Engineer: The target is a carrier domain-containing protein from an unclassified Streptomyces: MTAAVRTTLDTVRTLIKGSLEHPALLDRLGDEEDFARAGIGSGELIRIALSLEDELGRPLQDEELLGLTSVRAVASLIGAEAN

The starting binder is a nanobody, numbered sequentially along its chain: QVQLQESGGGLVQAGGSLRLSCAASGRTFSIAATGWFRQAPGKEREFVAAISKYGVMIKYVDSVKGRFTISRDNSKNTVYLEMNSLKPEDTAVYYCGAILRGYADRDGRTGYAYWGQGTQVTVSS

Predicted starting complex, target first:
């Protein structure tokens, strides 16, 4: 795993934790695991989406919102935007 | 409800370095991005650099690319501008500003709701 990929995933985890009621829930969740396994609810998912919109400077499309299912999925969204 | 305070300005010879700090206080959770601007005498305020809260977006004006680095330490609510290879043309009052959450941040150059008081940077030849 390259250092750039791990740095992106760490940034994503920090962003997600900033939107969680209980940030420690994310510590036990693997990069590919569904957020639902960590007990992340719909209210927290909305806050994650709003934080991403603030970072990207644009609204998310519906397809992007539905795809916010894991740490890696969020990292992929950020990586596609950087292209 | 956000207060910004710049520090780290001063007098430096051409080719030298300075690090500016922008410390935020108050409702800092509301900040989505922080930017640096500068204003030389007789000129309009000019965008220098901006960084989003988590660093996903980082932007610079072309004249400072490769010489200036913007960074942040969220545990200290502080954004930094590391300025290297300084030129007399960099002489200005440097201001930091904050964009609040919920704003469209299309390129990091507009939408600043709060400003600091400024810090003077003077680069002598």
């Amino acid at each position: 795993m390259t250092a750039a990929v791990r740095t992106t995933l760490d940034t994503v985890r920090t962003l997600i934790k900033g939107s969680l009621e209980h940030p420690a829930l994310l510590d036990r969740l693997g990069d590919e695991e569904d957020f639902a396994r960590a007990g992340i609810g719909s209210g927290e998912l909305i806050r994650i989406a709003l934080s991403l919109e603030d970072e990207l400077g644009r609204p998310l499309q519906d397809e992007e919102l539905l795809g916010l299912t894991s740490v890696r999925a969020v990292a992929s969204l950020i990586g596609a935007e950087a292209n | 409800q956000v207060q910004l305070q710049e520090s780290g300005g001063g007098l430096v010879q051409a080719g030298g370095s300075l690090r500016l700090s922008c410390a935020a206080s108050g409702r800092t959770f509301s900040i989505a991005a922080t930017g640096w601007f500068r204003q030389a005498p007789g000129k309009e305020r000019e965008f220098v650099a901006a960084i989003s809260k988590y660093g996903v977006m980082i932007k610079y004006v072309d004249s400072v690319k490769g010489r200036f680095t913007i960074s942040r330490d969220n545990s200290k609510n502080t954004v930094y501008l590391e300025m290297n290879s300084l030129k007399p043309e960099d002489t200005a009052v440097y201001y930091c500003g904050a964009i609040l959450r919920g704003y469209a941040d299309r390129d990091g150059r507009t939408g600043y709701a709060y400003w600091g008081q400024g810090t003077q940077v003077t680069v002598s030849s």

How does it sit?

Analyst: Around the target's helical Asp54 and Glu55. The binder's CDR2 holds Glu55 through hydrogen bonds from Ser52 and the backbones of Lys53, Tyr54 and Val56. Target Asp54 meets Ala32 of CDR1, a salt bridge from CDR3's Arg101, and the backbone of Gly102. Every structure and outcome here is computed, not measured.

Engineer: Classify the predicted effect of p.Ala104His in CDR3: enhancing, neutral or detrimental?

Analyst: Enhancing, so it becomes the running best. Alanine makes no steady contact, while histidine packs against target Glu53, Gly57 and Arg58 and hydrogen-bonds to Asp54. Its longer, polar side chain seems to bridge a gap.

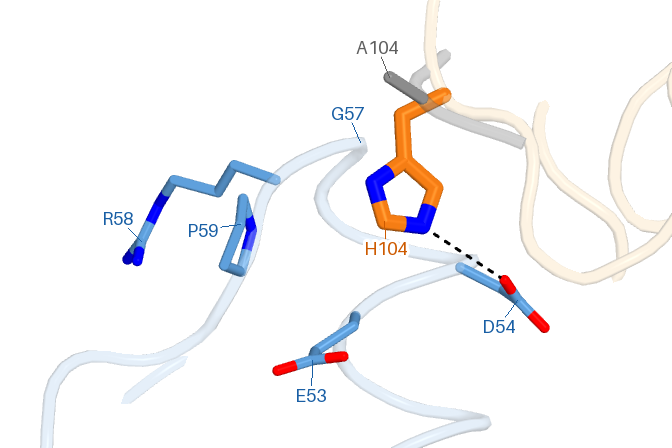
The p.Ala104His replacement near target Glu53, Asp54, Gly57 and Arg58, with the old side chain gray, the new orange and target residues blue. Each close-up shows one of several predicted models, with close polar atoms joined by dashes; the discussion ignores those that don't recur across predictions.

Engineer: Can the CDR2 variant p.Lys53Glu out-bind the running best?

Analyst: No, it is predicted to tie, and is not kept. Glutamate brings a like charge near target Glu55, but the hydrogen bond there comes from the backbone and survives, which may explain the tolerance.

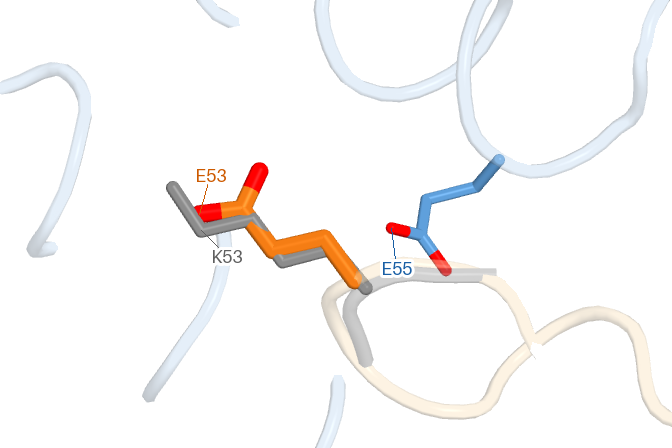
The p.Lys53Glu replacement beside target Glu55.

Engineer: Is p.Ala32Ser + p.Met57Thr, in CDR1 and CDR2, a stronger or weaker binder?

Analyst: Weaker, as modelled. Serine still touches target Asp54. Threonine trades methionine's packing on target Leu56 for a hydrogen bond to the Glu55 backbone, and binder His104 slips off target Glu53 and Arg58. Lost packing may be the cost, though the replacements are not separated.

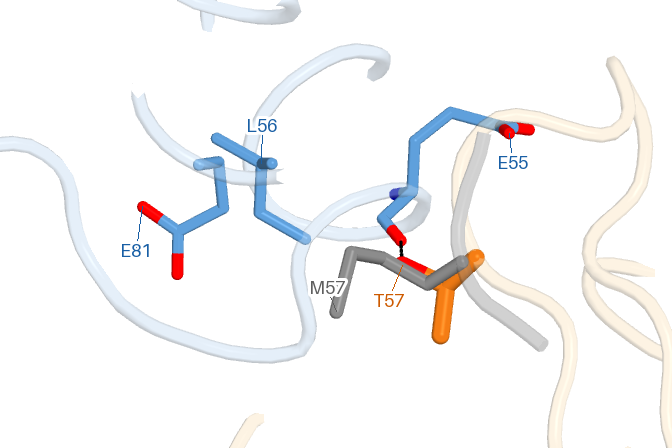
The p.Met57Thr replacement near target Glu55, Leu56 and Glu81.

Engineer: Categorise p.Ala32His + p.Ser52Asp: affinity-enhancing, reducing or neutral?

Analyst: Sharply affinity-reducing in the prediction, with no reliable pose. Histidine may crowd target Asp54, and aspartate puts a negative charge where serine bonds to target Glu55. Either could be responsible.

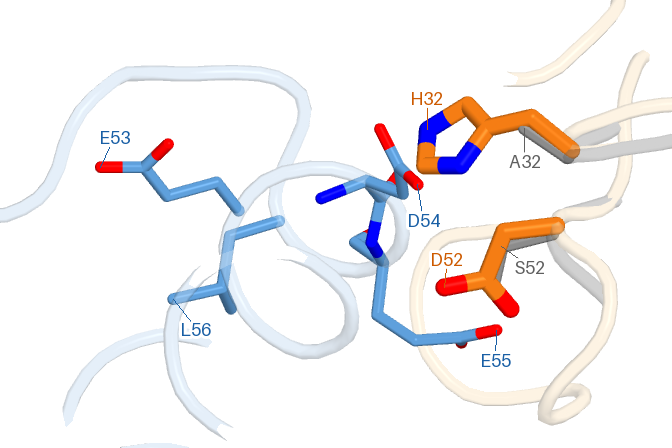
The p.Ala32His + p.Ser52Asp variant laid onto the earlier pose, near target Asp54 and Glu55.

Engineer: Is p.Arg101Val + p.Tyr103Phe in CDR3 better, worse or the same for binding?

Analyst: Far worse by computation, and its placement is uncertain. Valine cannot supply arginine's salt bridge to target Asp54 or hydrogen bond to Ser51. Binder Tyr103 only grazes Asp54, so losing arginine is the likelier, though unproven, cause.

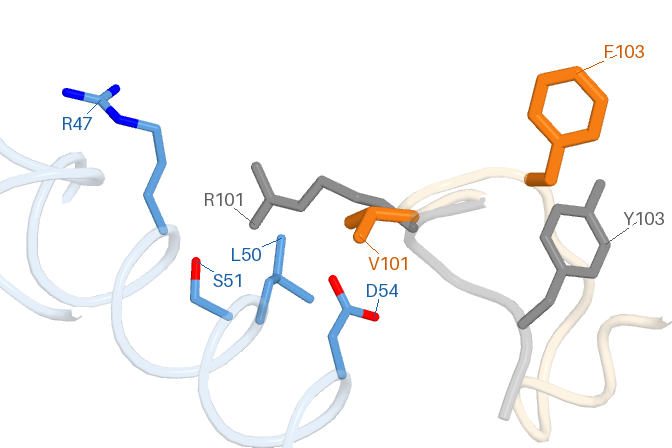
The p.Arg101Val + p.Tyr103Phe variant laid onto the earlier pose, near target Ser51 and Asp54.

Engineer: How would you classify p.Tyr54His + p.Gly55Tyr in CDR2?

Analyst: Strongly detrimental to predicted affinity, with no convincing arrangement. Binder Tyr54 rests on target Thr14, Leu15 and Glu55, which a smaller, more polar ring may cover poorly. The new tyrosine also adds bulk where glycine just brushes Glu55.

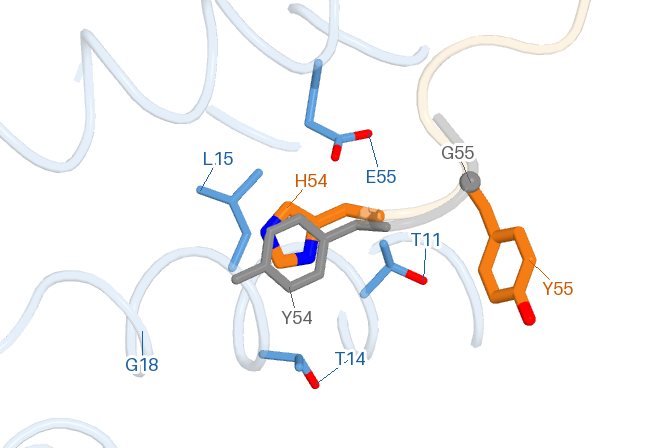
The p.Tyr54His + p.Gly55Tyr variant laid onto the earlier pose, near target Thr14, Leu15 and Glu55.

Engineer: Can p.Tyr54Phe + p.Gly102Ser out-bind the running best?

Analyst: No, it is expected to fall short. Phenylalanine keeps tyrosine's contacts, but serine lacks glycine's backbone bond to target Asp54. The pose shifts, and binder Arg101 loses its salt bridge despite new contacts from Tyr103. That suggests trouble in CDR3, without clearing phenylalanine.

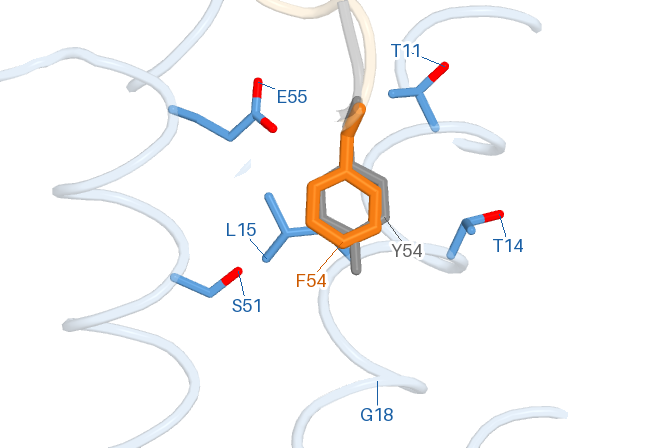
The p.Tyr54Phe replacement near target Thr14, Leu15 and Glu55.

Engineer: Is p.Ser52Glu + p.Tyr54His stronger or weaker?

Analyst: Much weaker in the model, which cannot place it confidently. Glutamate replaces a small hydrogen-bond partner of target Glu55 with a longer, like-charged one, while histidine again removes the tyrosine lying on target Leu15. Both could hurt.

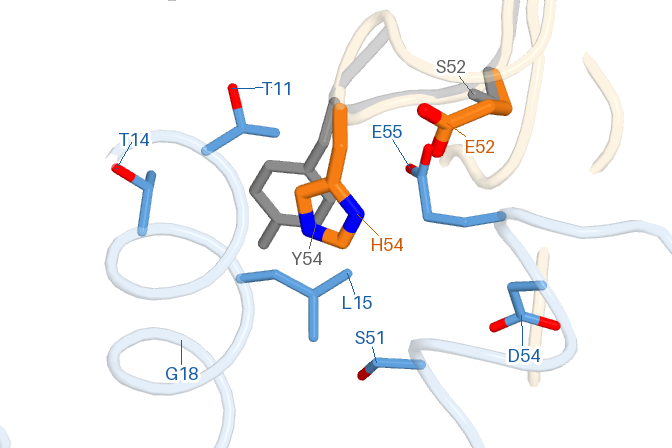
The p.Ser52Glu + p.Tyr54His variant laid onto the earlier pose, near target Leu15 and Glu55.

Engineer: Which category fits p.Arg106Ser in CDR3?

Analyst: Affinity-reducing, as predicted. Arginine hydrogen-bonds to the backbone of target Asp54, whereas serine, probably too short, makes no lasting contact. Binder His104 loses its bond to Asp54 too.

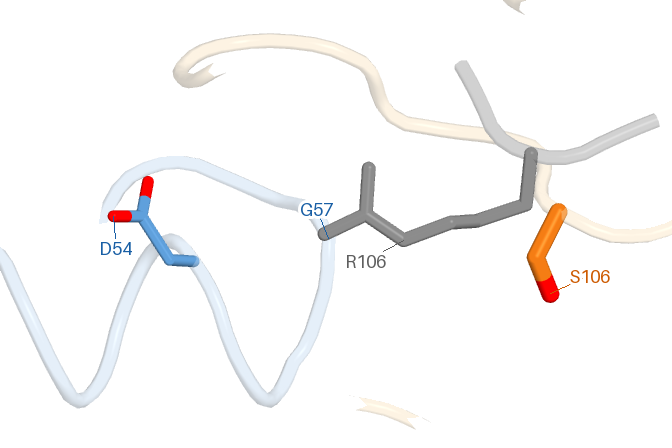
The p.Arg106Ser replacement near target Asp54 and Gly57.

Engineer: Is p.Ala32Gly better, worse or the same?

Analyst: Far worse for computed binding. Removing one methyl group ends this position's packing on target Asp54, and binder Arg101 and His104 each lose a hydrogen bond. The small side chain apparently helps seat CDR3.

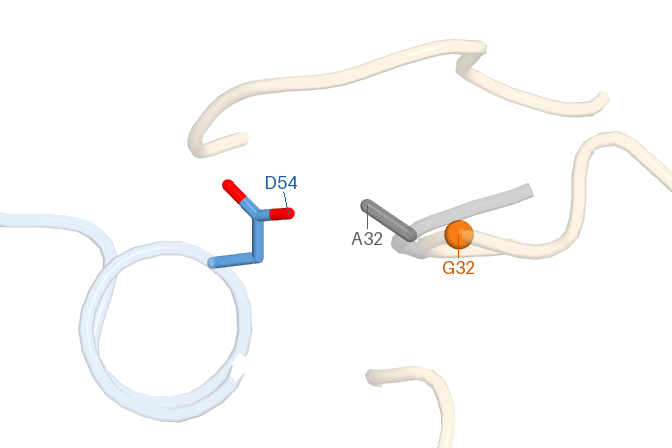
The p.Ala32Gly replacement beside target Asp54.

Engineer: Classify p.Ala32Ser + p.Val56Ile.

Analyst: Enhancing in the prediction, and both replacements join the running best. Serine keeps the contact with target Asp54. Isoleucine retains valine's contacts with target Glu55 and Ile78 and also reaches Thr11, while binder Arg106 gains a bond to the Glu55 backbone. Fuller hydrophobic packing is a plausible reason, but neither replacement is isolated.

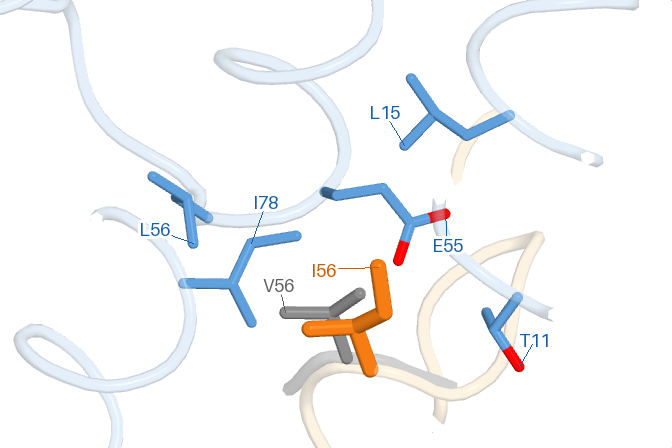
The p.Val56Ile replacement near target Thr11, Glu55 and Ile78.

Engineer: Can p.Ser52Asn + p.Arg101His out-bind that?

Analyst: No, it is predicted to fall far short, without a dependable pose. Asparagine is bulkier than the serine against target Glu55, and the shorter, mostly neutral histidine is a poor substitute in the salt bridge to target Asp54. Both anchors change together.

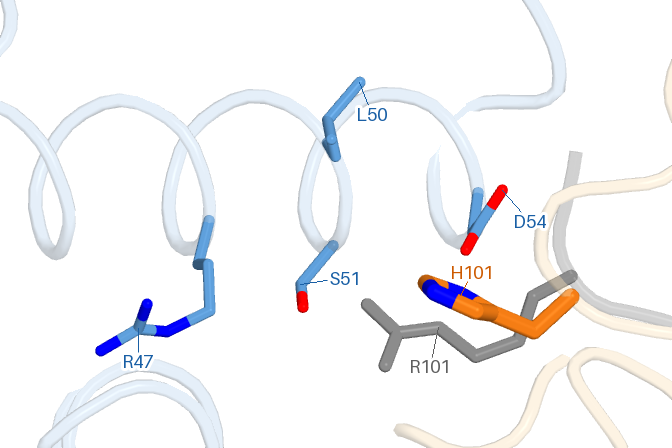
The p.Arg101His replacement laid onto the earlier pose, near target Ser51 and Asp54.

Engineer: Is p.Tyr54Glu stronger or weaker?

Analyst: Much weaker, as computed. The backbone bond to target Glu55 remains, but packing on Thr14 and Leu15 disappears and two negative charges now sit close together. Binder His104 also loses its hold on target Glu53 and its bond to Asp54. The backbone bond alone seems insufficient.

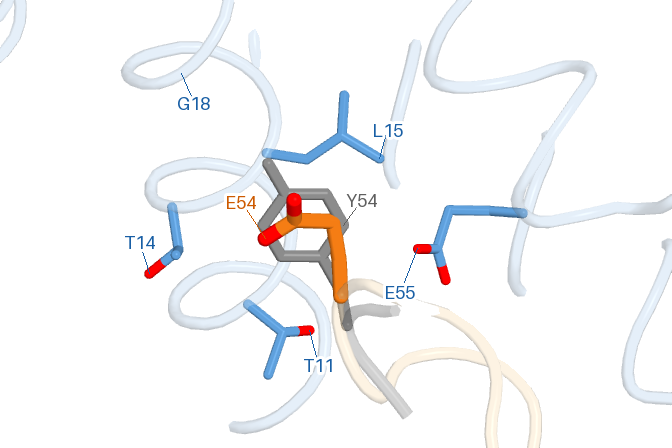
The p.Tyr54Glu replacement near target Thr14, Leu15 and Glu55.

Engineer: Categorise p.Ile56His.

Analyst: Heavily affinity-reducing in the model, with no trustworthy placement. Isoleucine fits against target Thr11, Glu55 and Ile78, a spot that probably suits a branched hydrocarbon better than a flat, polar ring.

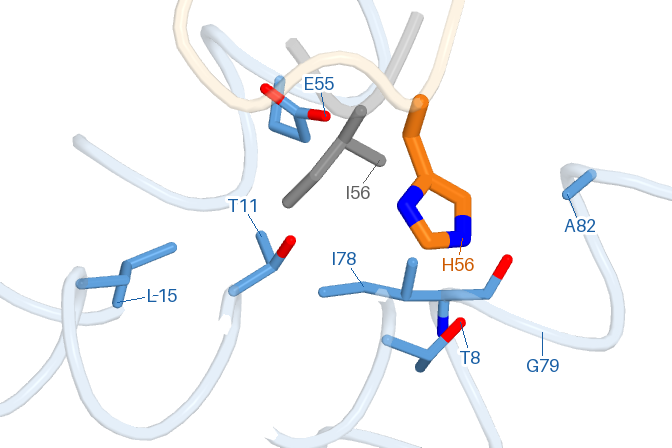
The p.Ile56His replacement near target Thr11, Glu55 and Ile78.

Engineer: Is p.Ser32Gly better, worse or the same?

Analyst: Worse, by prediction. Glycine again loses contact with target Asp54, and binder His104 gives up its packing on Glu53 and Gly57 and its bond to Asp54. New contacts from binder Gly55 and Tyr103 apparently do not compensate.

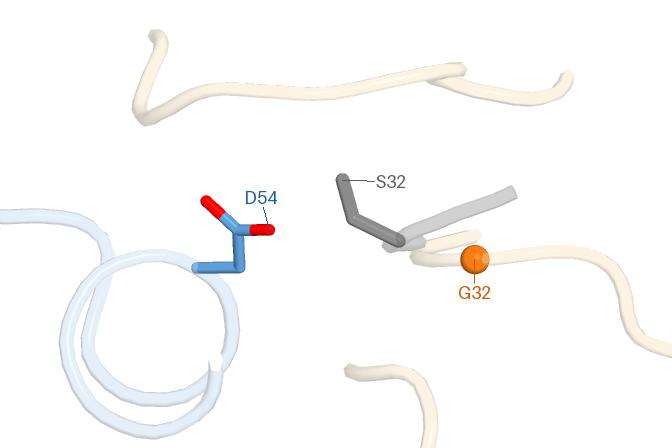
The p.Ser32Gly replacement beside target Asp54.

Engineer: How does p.Ser52Thr + p.Ile56Glu classify?

Analyst: Severely detrimental to modelled binding, and the pose is unresolved. Threonine keeps a hydroxyl but adds a methyl beside target Glu55. Glutamate brings charge to the packing site by target Ile78, also next to Glu55. That looks harsher, but threonine may contribute.

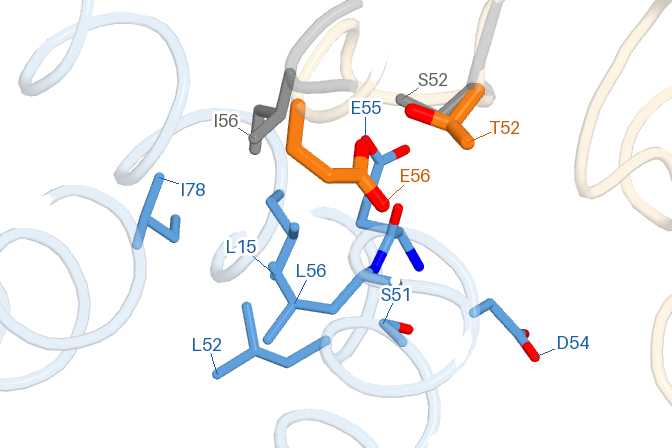
The p.Ser52Thr + p.Ile56Glu variant laid onto the earlier pose, near target Glu55 and Ile78.

Engineer: Can p.Tyr54Arg + p.Arg106Phe out-bind the running best?

Analyst: No, it is expected to fall well short, with no clear docking. Arginine might complement target Glu55, but it sacrifices the ring on Thr14 and Leu15. Phenylalanine's side chain cannot reproduce binder Arg106's bonds to the target backbone at Asp54 and Glu55.

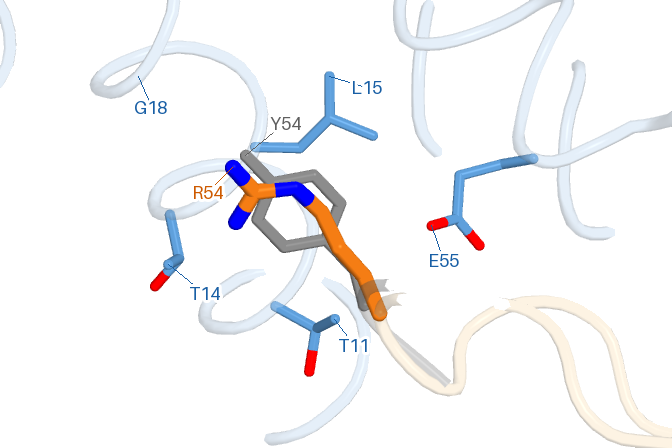
The p.Tyr54Arg replacement near target Thr14, Leu15 and Glu55.

Engineer: Is p.Gly108Phe in CDR3 stronger or weaker?

Analyst: Stronger in the prediction, and it is carried forward. Glycine has no stable contact, while phenylalanine packs on target Leu56 and Gly57. Binder Asp105 and Arg106 gain backbone-to-backbone bonds with Gly57. These gains seem to outweigh the costs: Arg106 loses its earlier bonds and nears the like-charged target Arg58, and binder Arg101 loses its bond to target Ser51.

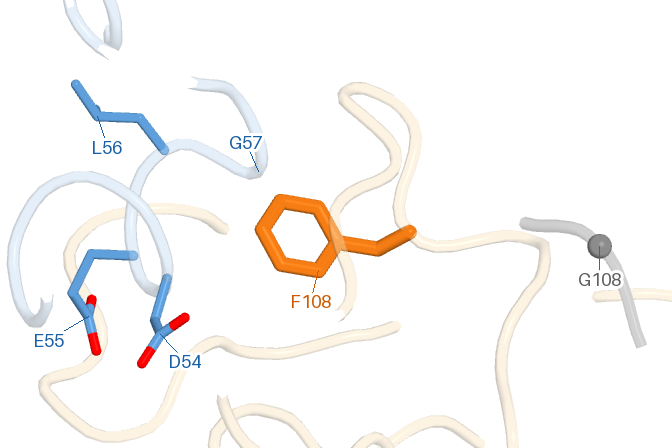
The p.Gly108Phe replacement near target Leu56 and Gly57, with the old binder laid onto the new pose.

Engineer: Which design is best overall?

Analyst: The one carrying p.Ala32Ser + p.Val56Ile + p.Ala104His + p.Gly108Phe. It has a confidently modelled interface and is predicted to bind far better than the start: QVQLQESGGGLVQAGGSLRLSCAASGRTFSISATGWFRQAPGKEREFVAAISKYGIMIKYVDSVKGRFTISRDNSKNTVYLEMNSLKPEDTAVYYCGAILRGYHDRDFRTGYAYWGQGTQVTVSS

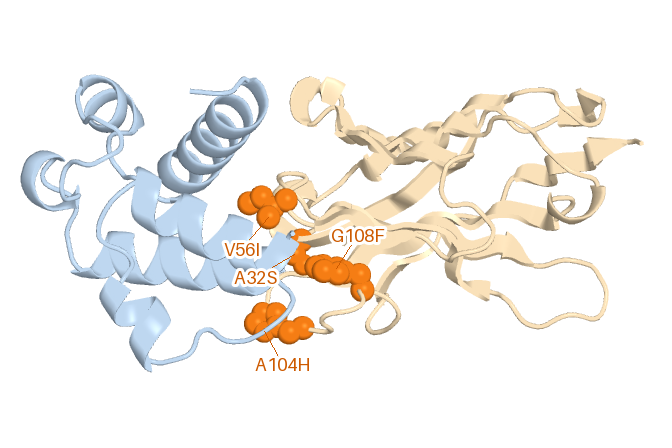
The final complex, target pale blue and binder pale orange, with side chains that differ from the start as orange spheres.

Engineer: So what does this target want from a binder?

Analyst: The predictions favor a close hold on its Asp54 and Glu55, with packing on either side. Against Glu55, they favor the binder's small Ser52 and the CDR2 backbone bonds. Around Asp54, they favor alanine or serine at binder position 32, along with Arg101, Gly102 and His104. The evidence for Ser52, Arg101 and Gly102 comes only from paired replacements.

On one flank, the favored binder lays aromatic Tyr54 over target Thr14 and Leu15, and aliphatic Ile56 against Thr11 and Ile78. On the other, its Met57 and Phe108 cover target Leu56, while Asp105 and Arg106 pair with the Gly57 backbone.

The predictions argue against glycine at binder position 32, serine at 106, and charged or histidine side chains at 54 and 56. Acidic replacements facing target Glu55 are best avoided too, although binder position 53, which bonds through its backbone, tolerates one.